Side-chain swaps in a minibinder against a cupin barrel protein

The target is the Cupin 2 conserved barrel domain protein from Thermodesulfobium.

Target sequence: MAKIGNSFEVENKKMEVDGAKGASIRWLITPEDGAPNFAMRMITIEPNGQSPAHSHDFEHEMFVLEGEATVVSDNSETKVSEGSFIFIKPGEFHTVKNTGTKVCRFLCMVPNYSIK

Starting binder sequence: GSRRKRELLAEVEEILAEPEPLLALARLHKILRDDPRYFSAGEMREMIEAARRRYPELPPSNFDSVYRLLEKKERQ

Predicted starting complex, target first:
């Protein structure tokens, strides 16, 4: 049976990872749902918040749903907003900072092997 | 060699003058990820420690990824 729902009805969990600030995550689709390849998460970052500043051996594929942010990656800072897509390659240092005045929400897909 | 290493060292000096701490850390990480063969482990450690001294406002955990690059270098 297909899994169909509204993202705002999924539990919004505070990110407790070192380096995260004012950031939360909704796990929309996971391996427990029978997804064999990647998970879909919705990330919310409050104004002045940020995702962890780090690198890892897997990629992110992201799409901004609402609000604004600044993506810091390798040698650049790039402003993003609703409709922006972002690809972070394995090994690239990155963080997403909310430099705007409203919440920023984006989809983030990661491969299942990244989930521990 | 030595020409490329001098260029990278000049870039590290520029990085340590960067007013935006997270951008500086990202640029340093990129150098250490992409060009580790130009530096000894000791040189890489000094660059990371210099960045820590320059940007004391960054939480220590922000440096975990550059220290992992150093650890990888030390195992080679």
């Amino acid at each position: 049976m297909a899994k169909i729902g509204n993202s705002f009805e999924v539990e919004n969990k505070k990110m407790e990872v070192d380096g995260a600030k004012g950031a939360s995550i909704r796990w929309l689709i996971t391996p427990e749902d029978g997804a064999p390849n990647f998970a879909m998460r919705m990330i919310t970052i409050e104004p002045n918040g940020q995702s962890p500043a780090h690198s890892h051996d897997f990629e992110h594929e992201m799409f901004v749903l609402e609000g604004e942010a600044t993506v810091v990656s390798d040698n650049s800072e790039t402003k993003v907003s609703e409709g922006s897509f972002i690809f972070i390659k394995p090994g690239e240092f990155h963080t997403v900072k909310n430099t705007g005045t409203k919440v920023c929400r984006f989809l983030c897909m990661v491969p299942n092997y990244s989930i521990k | 060699g030595s020409r490329r290493k001098r260029e990278l060292l000049a870039e590290v000096e520029e990085i340590l003058a960067e007013p935006e701490p997270l951008l500086a850390l990202a640029r340093l990480h990129k150098i250490l990820r992409d060009d580790p063969r130009y530096f000894s482990a000791g040189e890489m450690r000094e660059m990371i420690e210099a960045a820590r001294r320059r940007y004391p406002e960054l939480p220590p955990s922000n440096f975990d990824s550059v220290y992992r690059l150093l650890e990888k270098k030390e195992r080679q």

Every structure and every effect on binding described here is a computational prediction, not a measurement.

The first variant swaps serine 65 to arginine and arginine 68 to lysine in the binder's fourth helix. Both original residues hydrogen-bond to the target's Ser55, and Ser65 also lies against its His54 and Phe93. With these swaps, the binder likely ranks far below the starting design, which remains the baseline. No reliable bound structure emerges. Arginine may be too bulky at 65, or lysine may miss the bond made from 68.

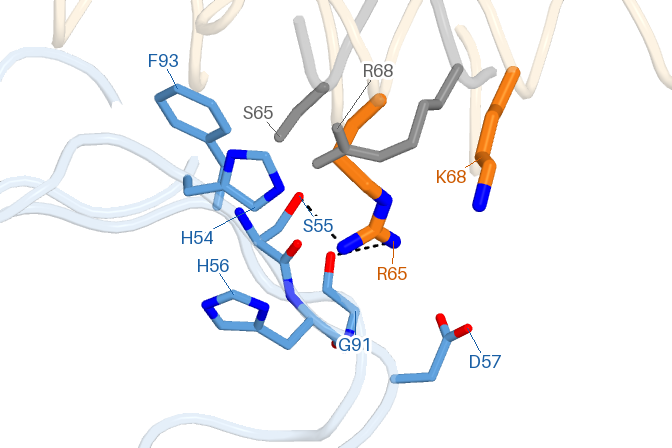
Serine 65 to arginine and arginine 68 to lysine near the target's His54, Ser55 and Phe93, with old side chains gray, new ones orange and target residues blue. Dashes in these pictures mark polar contacts in a single prediction; the description keeps to bonds found in a majority of the models.

The next variant changes the binder's lysine 30 to methionine and arginine 68 to phenylalanine. Lys30, in the second helix, rests on the target's Asp74 and Asn75, while Arg68 bonds to the backbone of its Ser55. The pair is predicted to be strongly unfavorable, and the binder cannot be placed with confidence. Methionine removes a positive charge beside an acid, and phenylalanine's ring cannot donate a conventional hydrogen bond. Either could matter.

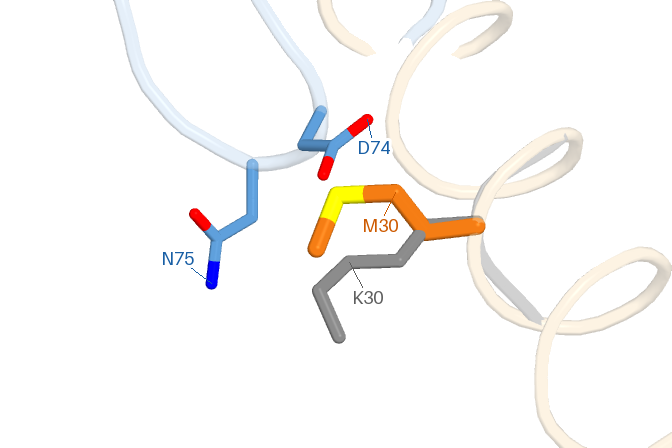
Lysine 30 to methionine, overlaid on the earlier pose beside the target's Asp74 and Asn75.

Glutamate 20 to serine is paired with lysine 30 to serine. The binder's Glu20 sits in a loop near the target's like-charged Glu77, and Lys30 touches the target's Asp74 and Asn75. Under these swaps, predicted affinity holds about steady, and the baseline stays. Ser20 hydrogen-bonds to Glu77, while Ser30 reaches only Asp74. A benefit at one position may offset a cost at the other.

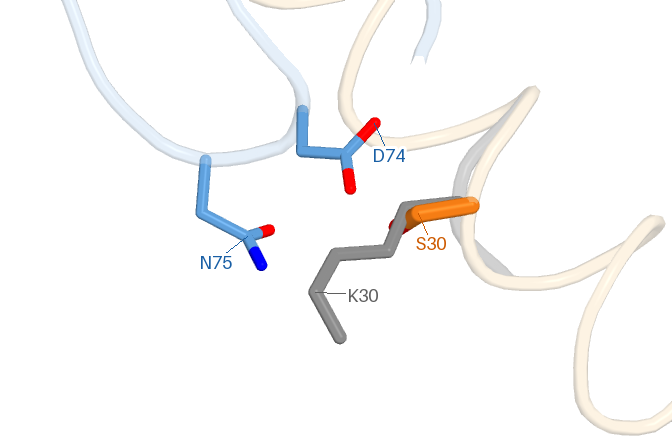
Lysine 30 to serine beside the target's Asp74 and Asn75.

Histidine 29 to tyrosine alters a second-helix residue that hydrogen-bonds to the target's Ser55 and lies against its Phe93. The predicted outcome, relative to the baseline, is a loss. Tyr29 keeps these contacts and adds a bond to the backbone of the target's Gly91, but the binder's Leu22 loses touch with the target's Lys97. The longer side chain may shift the helix, though the contacts do not clearly explain the result.

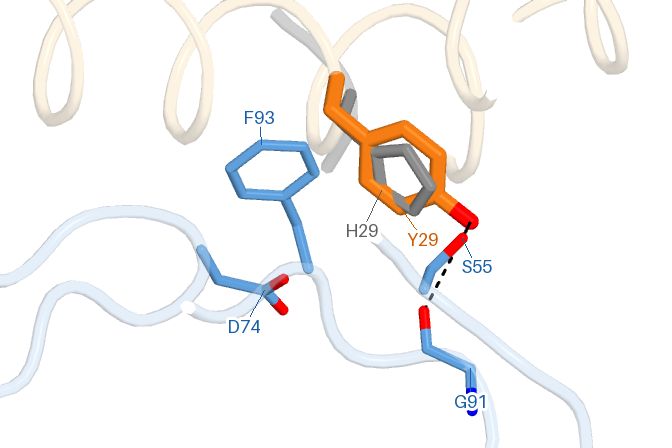
Histidine 29 to tyrosine among the target's Ser55, Asp74, Gly91 and Phe93.

Leucine 22 to tyrosine comes with valine 66 to histidine. Leu22, in the binder's second helix, touches the target's Lys97, whereas Val66, in the fourth, has no consistent partner. With these swaps, the binder likely ranks above the baseline, and both are carried forward. Tyr22 lies across the target's Gln50, Ala53 and Thr95, and His66 meets its Phe93. The binder's Asn62 also gains a bond to the backbone of the target's Asp18, although the binder's Asp64 now sits near that acid. The two rings probably cover more target surface, but their contributions cannot be separated.

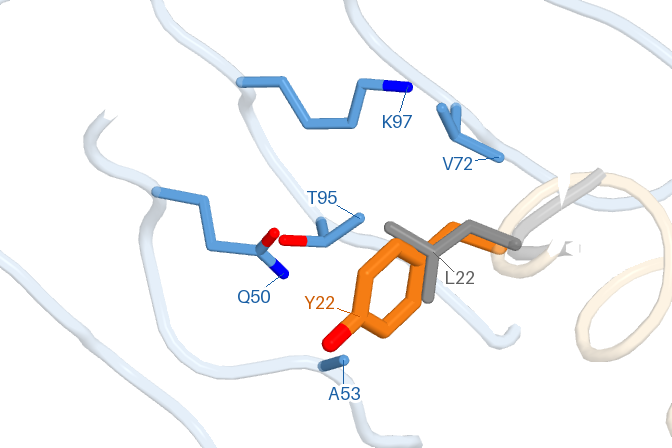
Leucine 22 to tyrosine among the target's Gln50, Ala53, Thr95 and Lys97.

Glutamate 20 to serine is now combined with asparagine 62 to valine. The binder's Glu20 is still near the target's Glu77, and Asn62, in the fourth helix, bonds to the backbone of the target's Asp18. The combination is predicted to be favorable and becomes the baseline. Ser20 hydrogen-bonds to Glu77, and Val62 settles against the target's Ala53. Relief of charge repulsion and a small nonpolar contact are both plausible contributors.

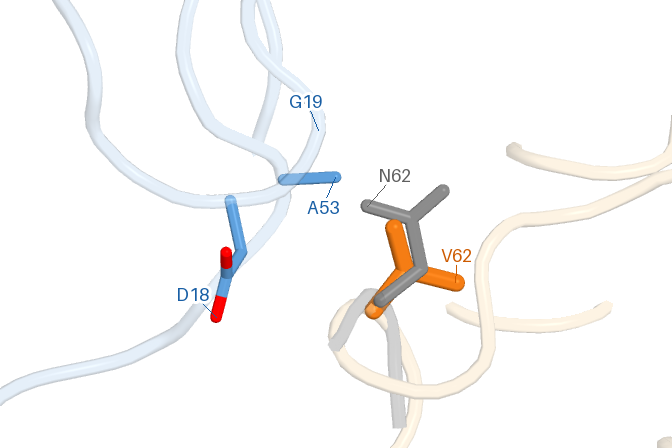
Asparagine 62 to valine near the target's Asp18, Gly19 and Ala53.

Alanine 26 to asparagine changes a second-helix residue that fits against the target's Asp74 and Phe93. Under this swap, predicted affinity goes down sharply, and no dependable binding arrangement is found. A methyl group lets the helix approach closely, whereas a larger, polar amide probably lacks room or hydrogen-bond partners.

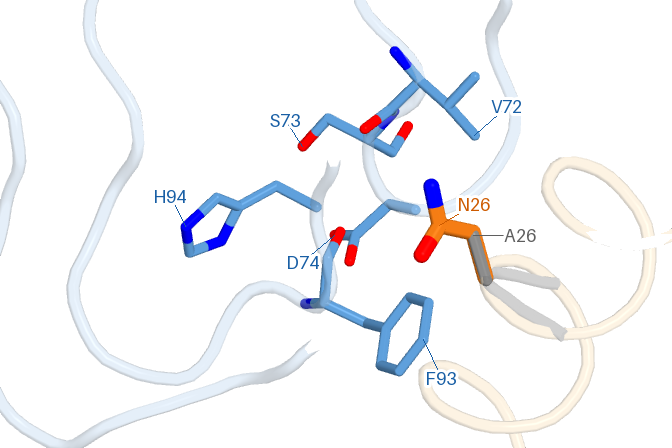
Alanine 26 to asparagine, overlaid on the earlier pose near the target's Val72, Asp74 and Phe93.

Serine 61 to aspartate acts on the binder's fourth helix, where Ser61 now hydrogen-bonds to the target's Asp18. Compared with the baseline, the computed outcome is a gain, and the swap is kept. Asp61 rests against Asp18 and bonds to the backbone of both that residue and the target's Gly19. A carboxylate is a good acceptor for backbone NH groups, and gripping the loop this way apparently outweighs bringing two acids together.

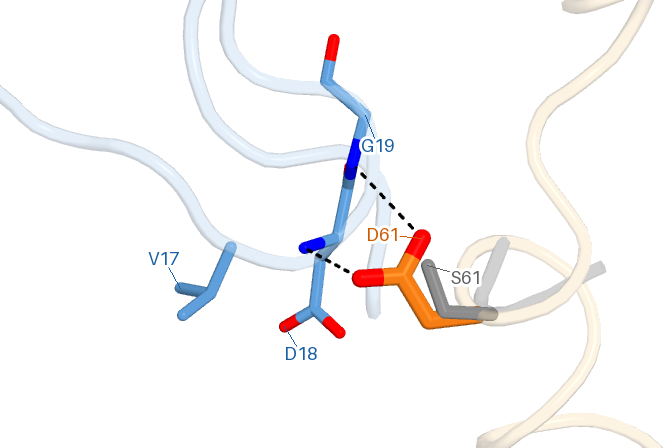
Serine 61 to aspartate beside the target's Val17, Asp18 and Gly19.

Leucine 23 to glutamine and arginine 33 to leucine both fall in the binder's second helix. Leu23 covers the target's Asn75, Ser76 and Glu77, while Arg33 forms a salt bridge with its Asp74 and bonds to the backbone of its Gly91. With these swaps, the binder likely ranks far below the baseline, and its position on the target becomes uncertain. Leucine can make neither of arginine's polar interactions, and glutamine may cover the surface less well. Neither is tested alone.

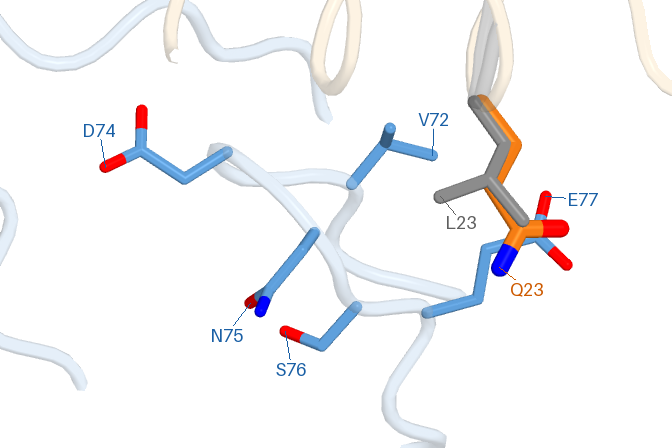
Leucine 23 to glutamine, overlaid on the earlier pose near the target's Asn75, Ser76 and Glu77.

Lysine 30 to arginine is tried with tyrosine 55 to phenylalanine. Lys30 touches the target's Asp74 and Asn75, while the binder's Tyr55 is a loop residue without lasting target contact. The pair has essentially no predicted effect and is not kept. Arg30 stays on Asp74 and hydrogen-bonds to Asn75, but the binder's Arg27 stops resting on Asn75. Phe55 gains no partner. One positive side chain seems to substitute for another.

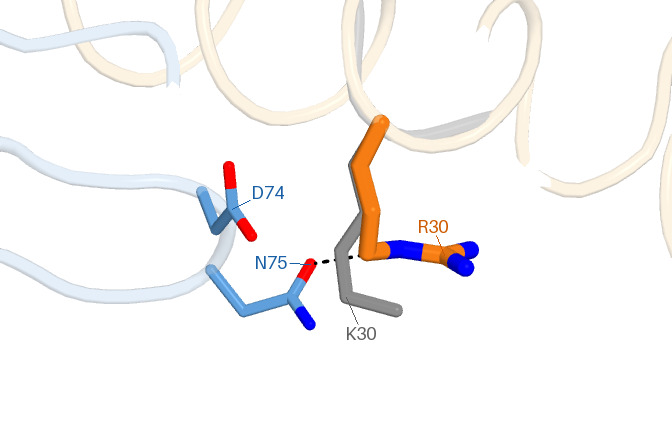
Lysine 30 to arginine beside the target's Asp74 and Asn75.

Lysine 30 to glutamate reverses the binder's charge next to the target's Asp74 and Asn75. Under this swap, expected affinity goes down steeply, and no credible complex is predicted. Repulsion from Asp74 is the likely cause. Since serine was tolerated here in a paired swap, adding negative charge seems more damaging than simply removing positive charge.

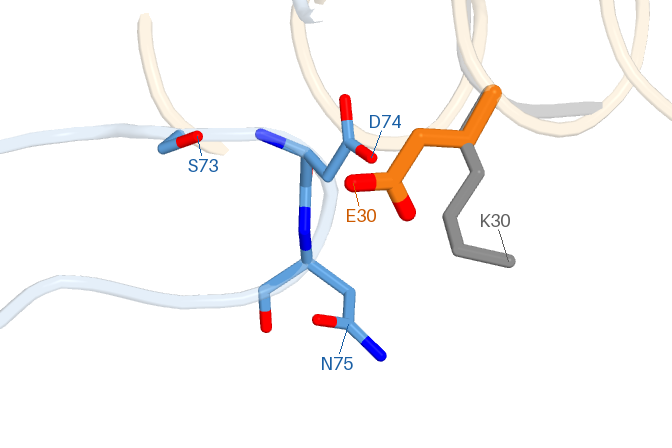
Lysine 30 to glutamate, overlaid on the earlier pose near the target's Ser73, Asp74 and Asn75.

Arginine 27 to lysine accompanies proline 59 to leucine. The binder's Arg27 makes a backbone-to-backbone hydrogen bond with the target's Asp74 and touches its Asn75, while Pro59, in a loop, lies on the target's Gly19. Against the baseline, the predicted outcome is a loss. Lys27 preserves the old contacts, but Leu59 only grazes Gly19. Proline's rigid ring may help shape this loop, although an effect from position 27 cannot be excluded.

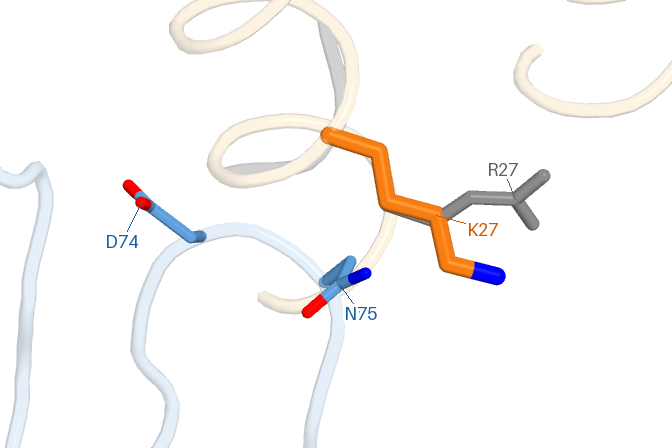
Arginine 27 to lysine beside the target's Asp74 and Asn75.

Another variant swaps proline 19 to lysine and lysine 30 to arginine. The binder's Pro19 is a loop residue with no regular target partner, and Lys30 meets the target's Asp74 and Asn75. With these swaps, the binder likely ranks alongside the baseline, which stays in place. Lys19 finds no partner either. Arg30 keeps Asp74, while both it and the binder's Arg27 lose their contact with Asn75, apparently at little cost.

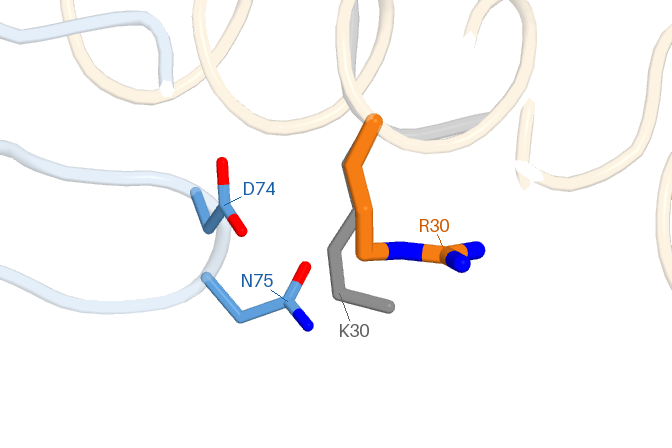
Lysine 30 to arginine near the target's Asp74 and Asn75.

Lysine 30 to arginine is next paired with leucine 58 to valine. Lys30 lies on the target's Asp74 and Asn75, whereas the binder's loop residue Leu58 makes no persistent contact. The modelled effect on binding is negligible, and neither swap is retained. Arg30 keeps both neighbors and bonds to Asn75, and Val58 remains unengaged. The binder's Val62 reaches the target's Phe93, but Asp61 loses its bond to the target's Gly19. These shifts may cancel.

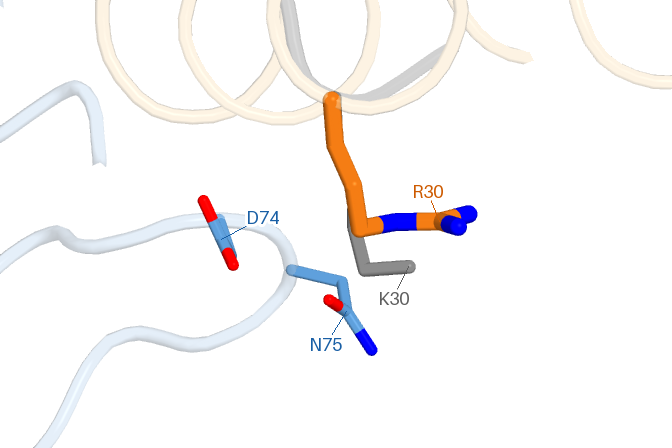
Lysine 30 to arginine with the target's Asp74 and Asn75.

Aspartate 35 to glutamate and tyrosine 55 to phenylalanine change two binder loop residues that have no stable contact with the target. Under these swaps, predicted affinity stays roughly level, leaving the baseline as it is. Neither new residue engages the target, and the binder's Arg27 slips off the target's Asn75. Conservative changes outside the interface probably have little to offer.

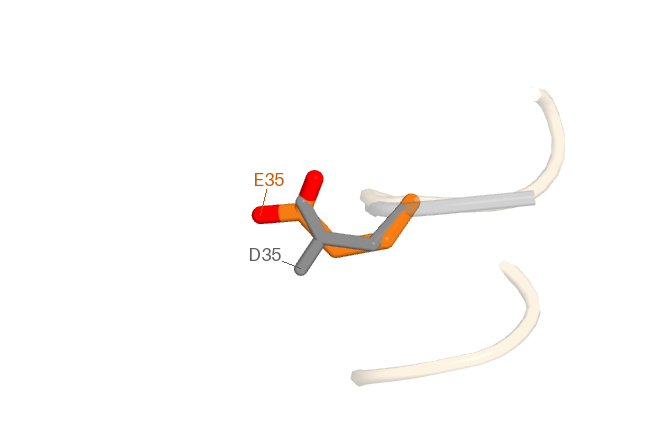
Aspartate 35 to glutamate, with no target residue near enough to show.

Tyrosine 22 to leucine is combined with lysine 30 to serine. The binder's Tyr22 spans the target's Gln50, Ala53 and Thr95, and Lys30 touches its Asp74 and Asn75. With the baseline as the comparison, the computed outcome is a loss. Leu22 contacts the target's Thr95 and Lys97, Ser30 hardly reaches its neighbors, and the binder's Val62 loses contact with the target's Asp18. The result fits a useful role for the tyrosine ring, though the shorter side chain at 30 may share the cost.

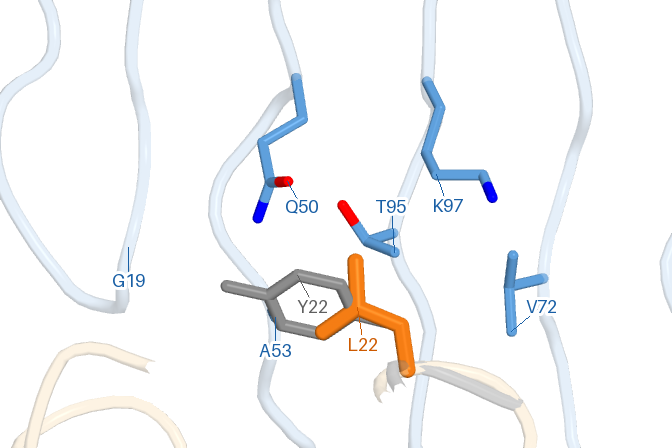
Tyrosine 22 to leucine among the target's Gln50, Ala53, Thr95 and Lys97.

Lysine 30 to arginine is then made alone, at the binder's contact with the target's Asp74 and Asn75. With this swap, the binder likely ranks level with the baseline, so lysine stays. Arg30 touches the same residues, and the binder's Ala26 additionally meets the target's Ser73. Together with the paired variants, this suggests that either long, positive side chain serves equally well.

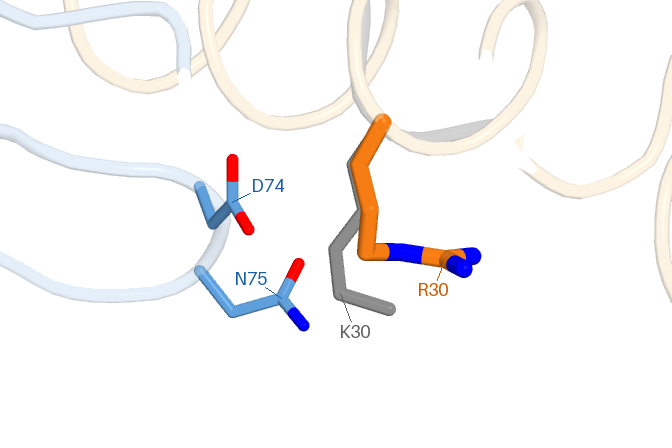
The single swap of lysine 30 to arginine beside the target's Asp74 and Asn75.

Glycine 42 to arginine changes a position in the binder's third helix that has no sustained target contact. The swap is predicted to have no appreciable effect and is not adopted. Arg42 also finds no partner, presumably because it lies too far from the target.

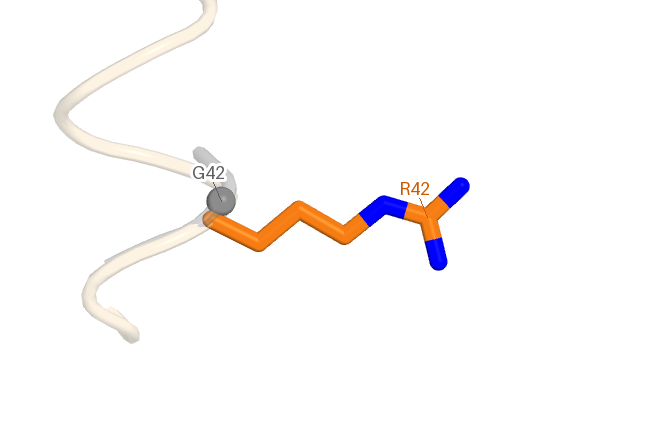
Glycine 42 to arginine, with no target residue close enough to draw.

Tyrosine 22 to aspartate comes with alanine 26 to glycine. The binder's Tyr22 covers the target's Gln50, Ala53 and Thr95, and Ala26 sits against its Asp74 and Phe93. Under these swaps, predicted affinity goes down greatly, and no trustworthy bound structure remains. Aspartate replaces a broad ring with a short, charged group, while glycine removes a contacting methyl and tends to weaken helices. Either or both may be responsible.

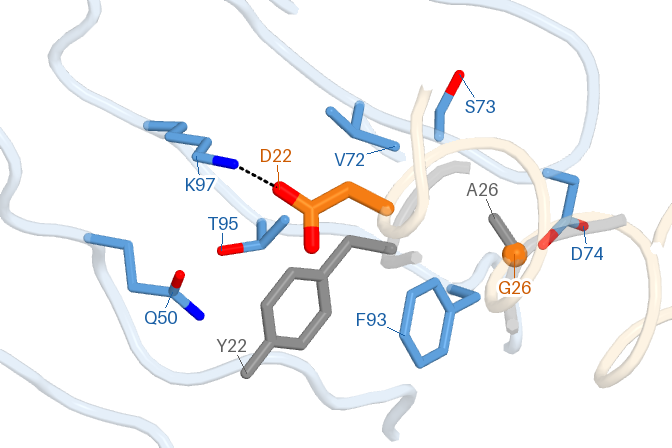
Tyrosine 22 to aspartate and alanine 26 to glycine near the target's Gln50, Asp74, Phe93 and Thr95.

The best design overall carries glutamate 20 to serine, leucine 22 to tyrosine, serine 61 to aspartate, asparagine 62 to valine and valine 66 to histidine. It is predicted to bind far better than the starting design, with a confidently modelled interface.

Final binder sequence: GSRRKRELLAEVEEILAEPSPYLALARLHKILRDDPRYFSAGEMREMIEAARRRYPELPPDVFDSHYRLLEKKERQ

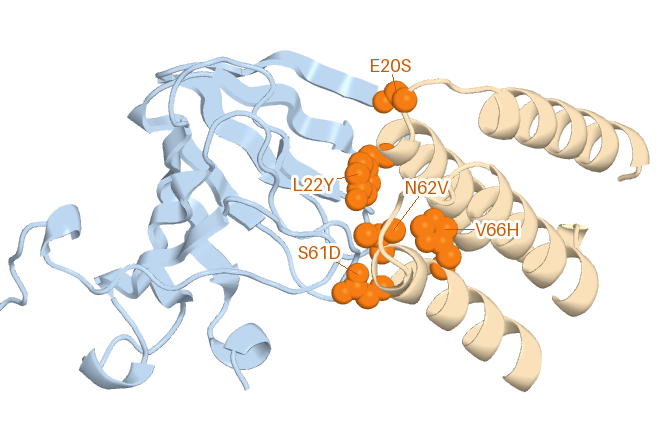
The whole final complex, with the target pale blue, the binder pale orange and side chains that differ from the start as orange spheres.

The predictions favor a binder whose second and fourth helices meet around the target's Phe93, contacting it through Leu25, Ala26, His29, Ser65 and His66. In the second helix, they favor a small alanine at 26, histidine over tyrosine at 29, and lysine or arginine at 30 beside the target's Asp74. Paired swaps give less direct support for an aromatic ring at 22, a neutral hydrogen-bond donor at 20 facing the target's Glu77, and keeping Leu23 and the salt-bridging Arg33.

In the fourth helix, the clearest predicted preference is for aspartate at 61, bonding to the backbone of the target's Asp18 and Gly19. Valine at 62, histidine at 66, the preceding Pro59, and the bonds from Ser65 and Arg68 to the target's Ser55 also appear worth keeping, though none is isolated. The predictions argue against asparagine at 26, an acid at 30, and combinations that strip away established contacts, and they show no benefit from the swaps that remain outside the interface. Nearby like charges need judging site by site: they can be acceptable where the side chain also makes good backbone hydrogen bonds.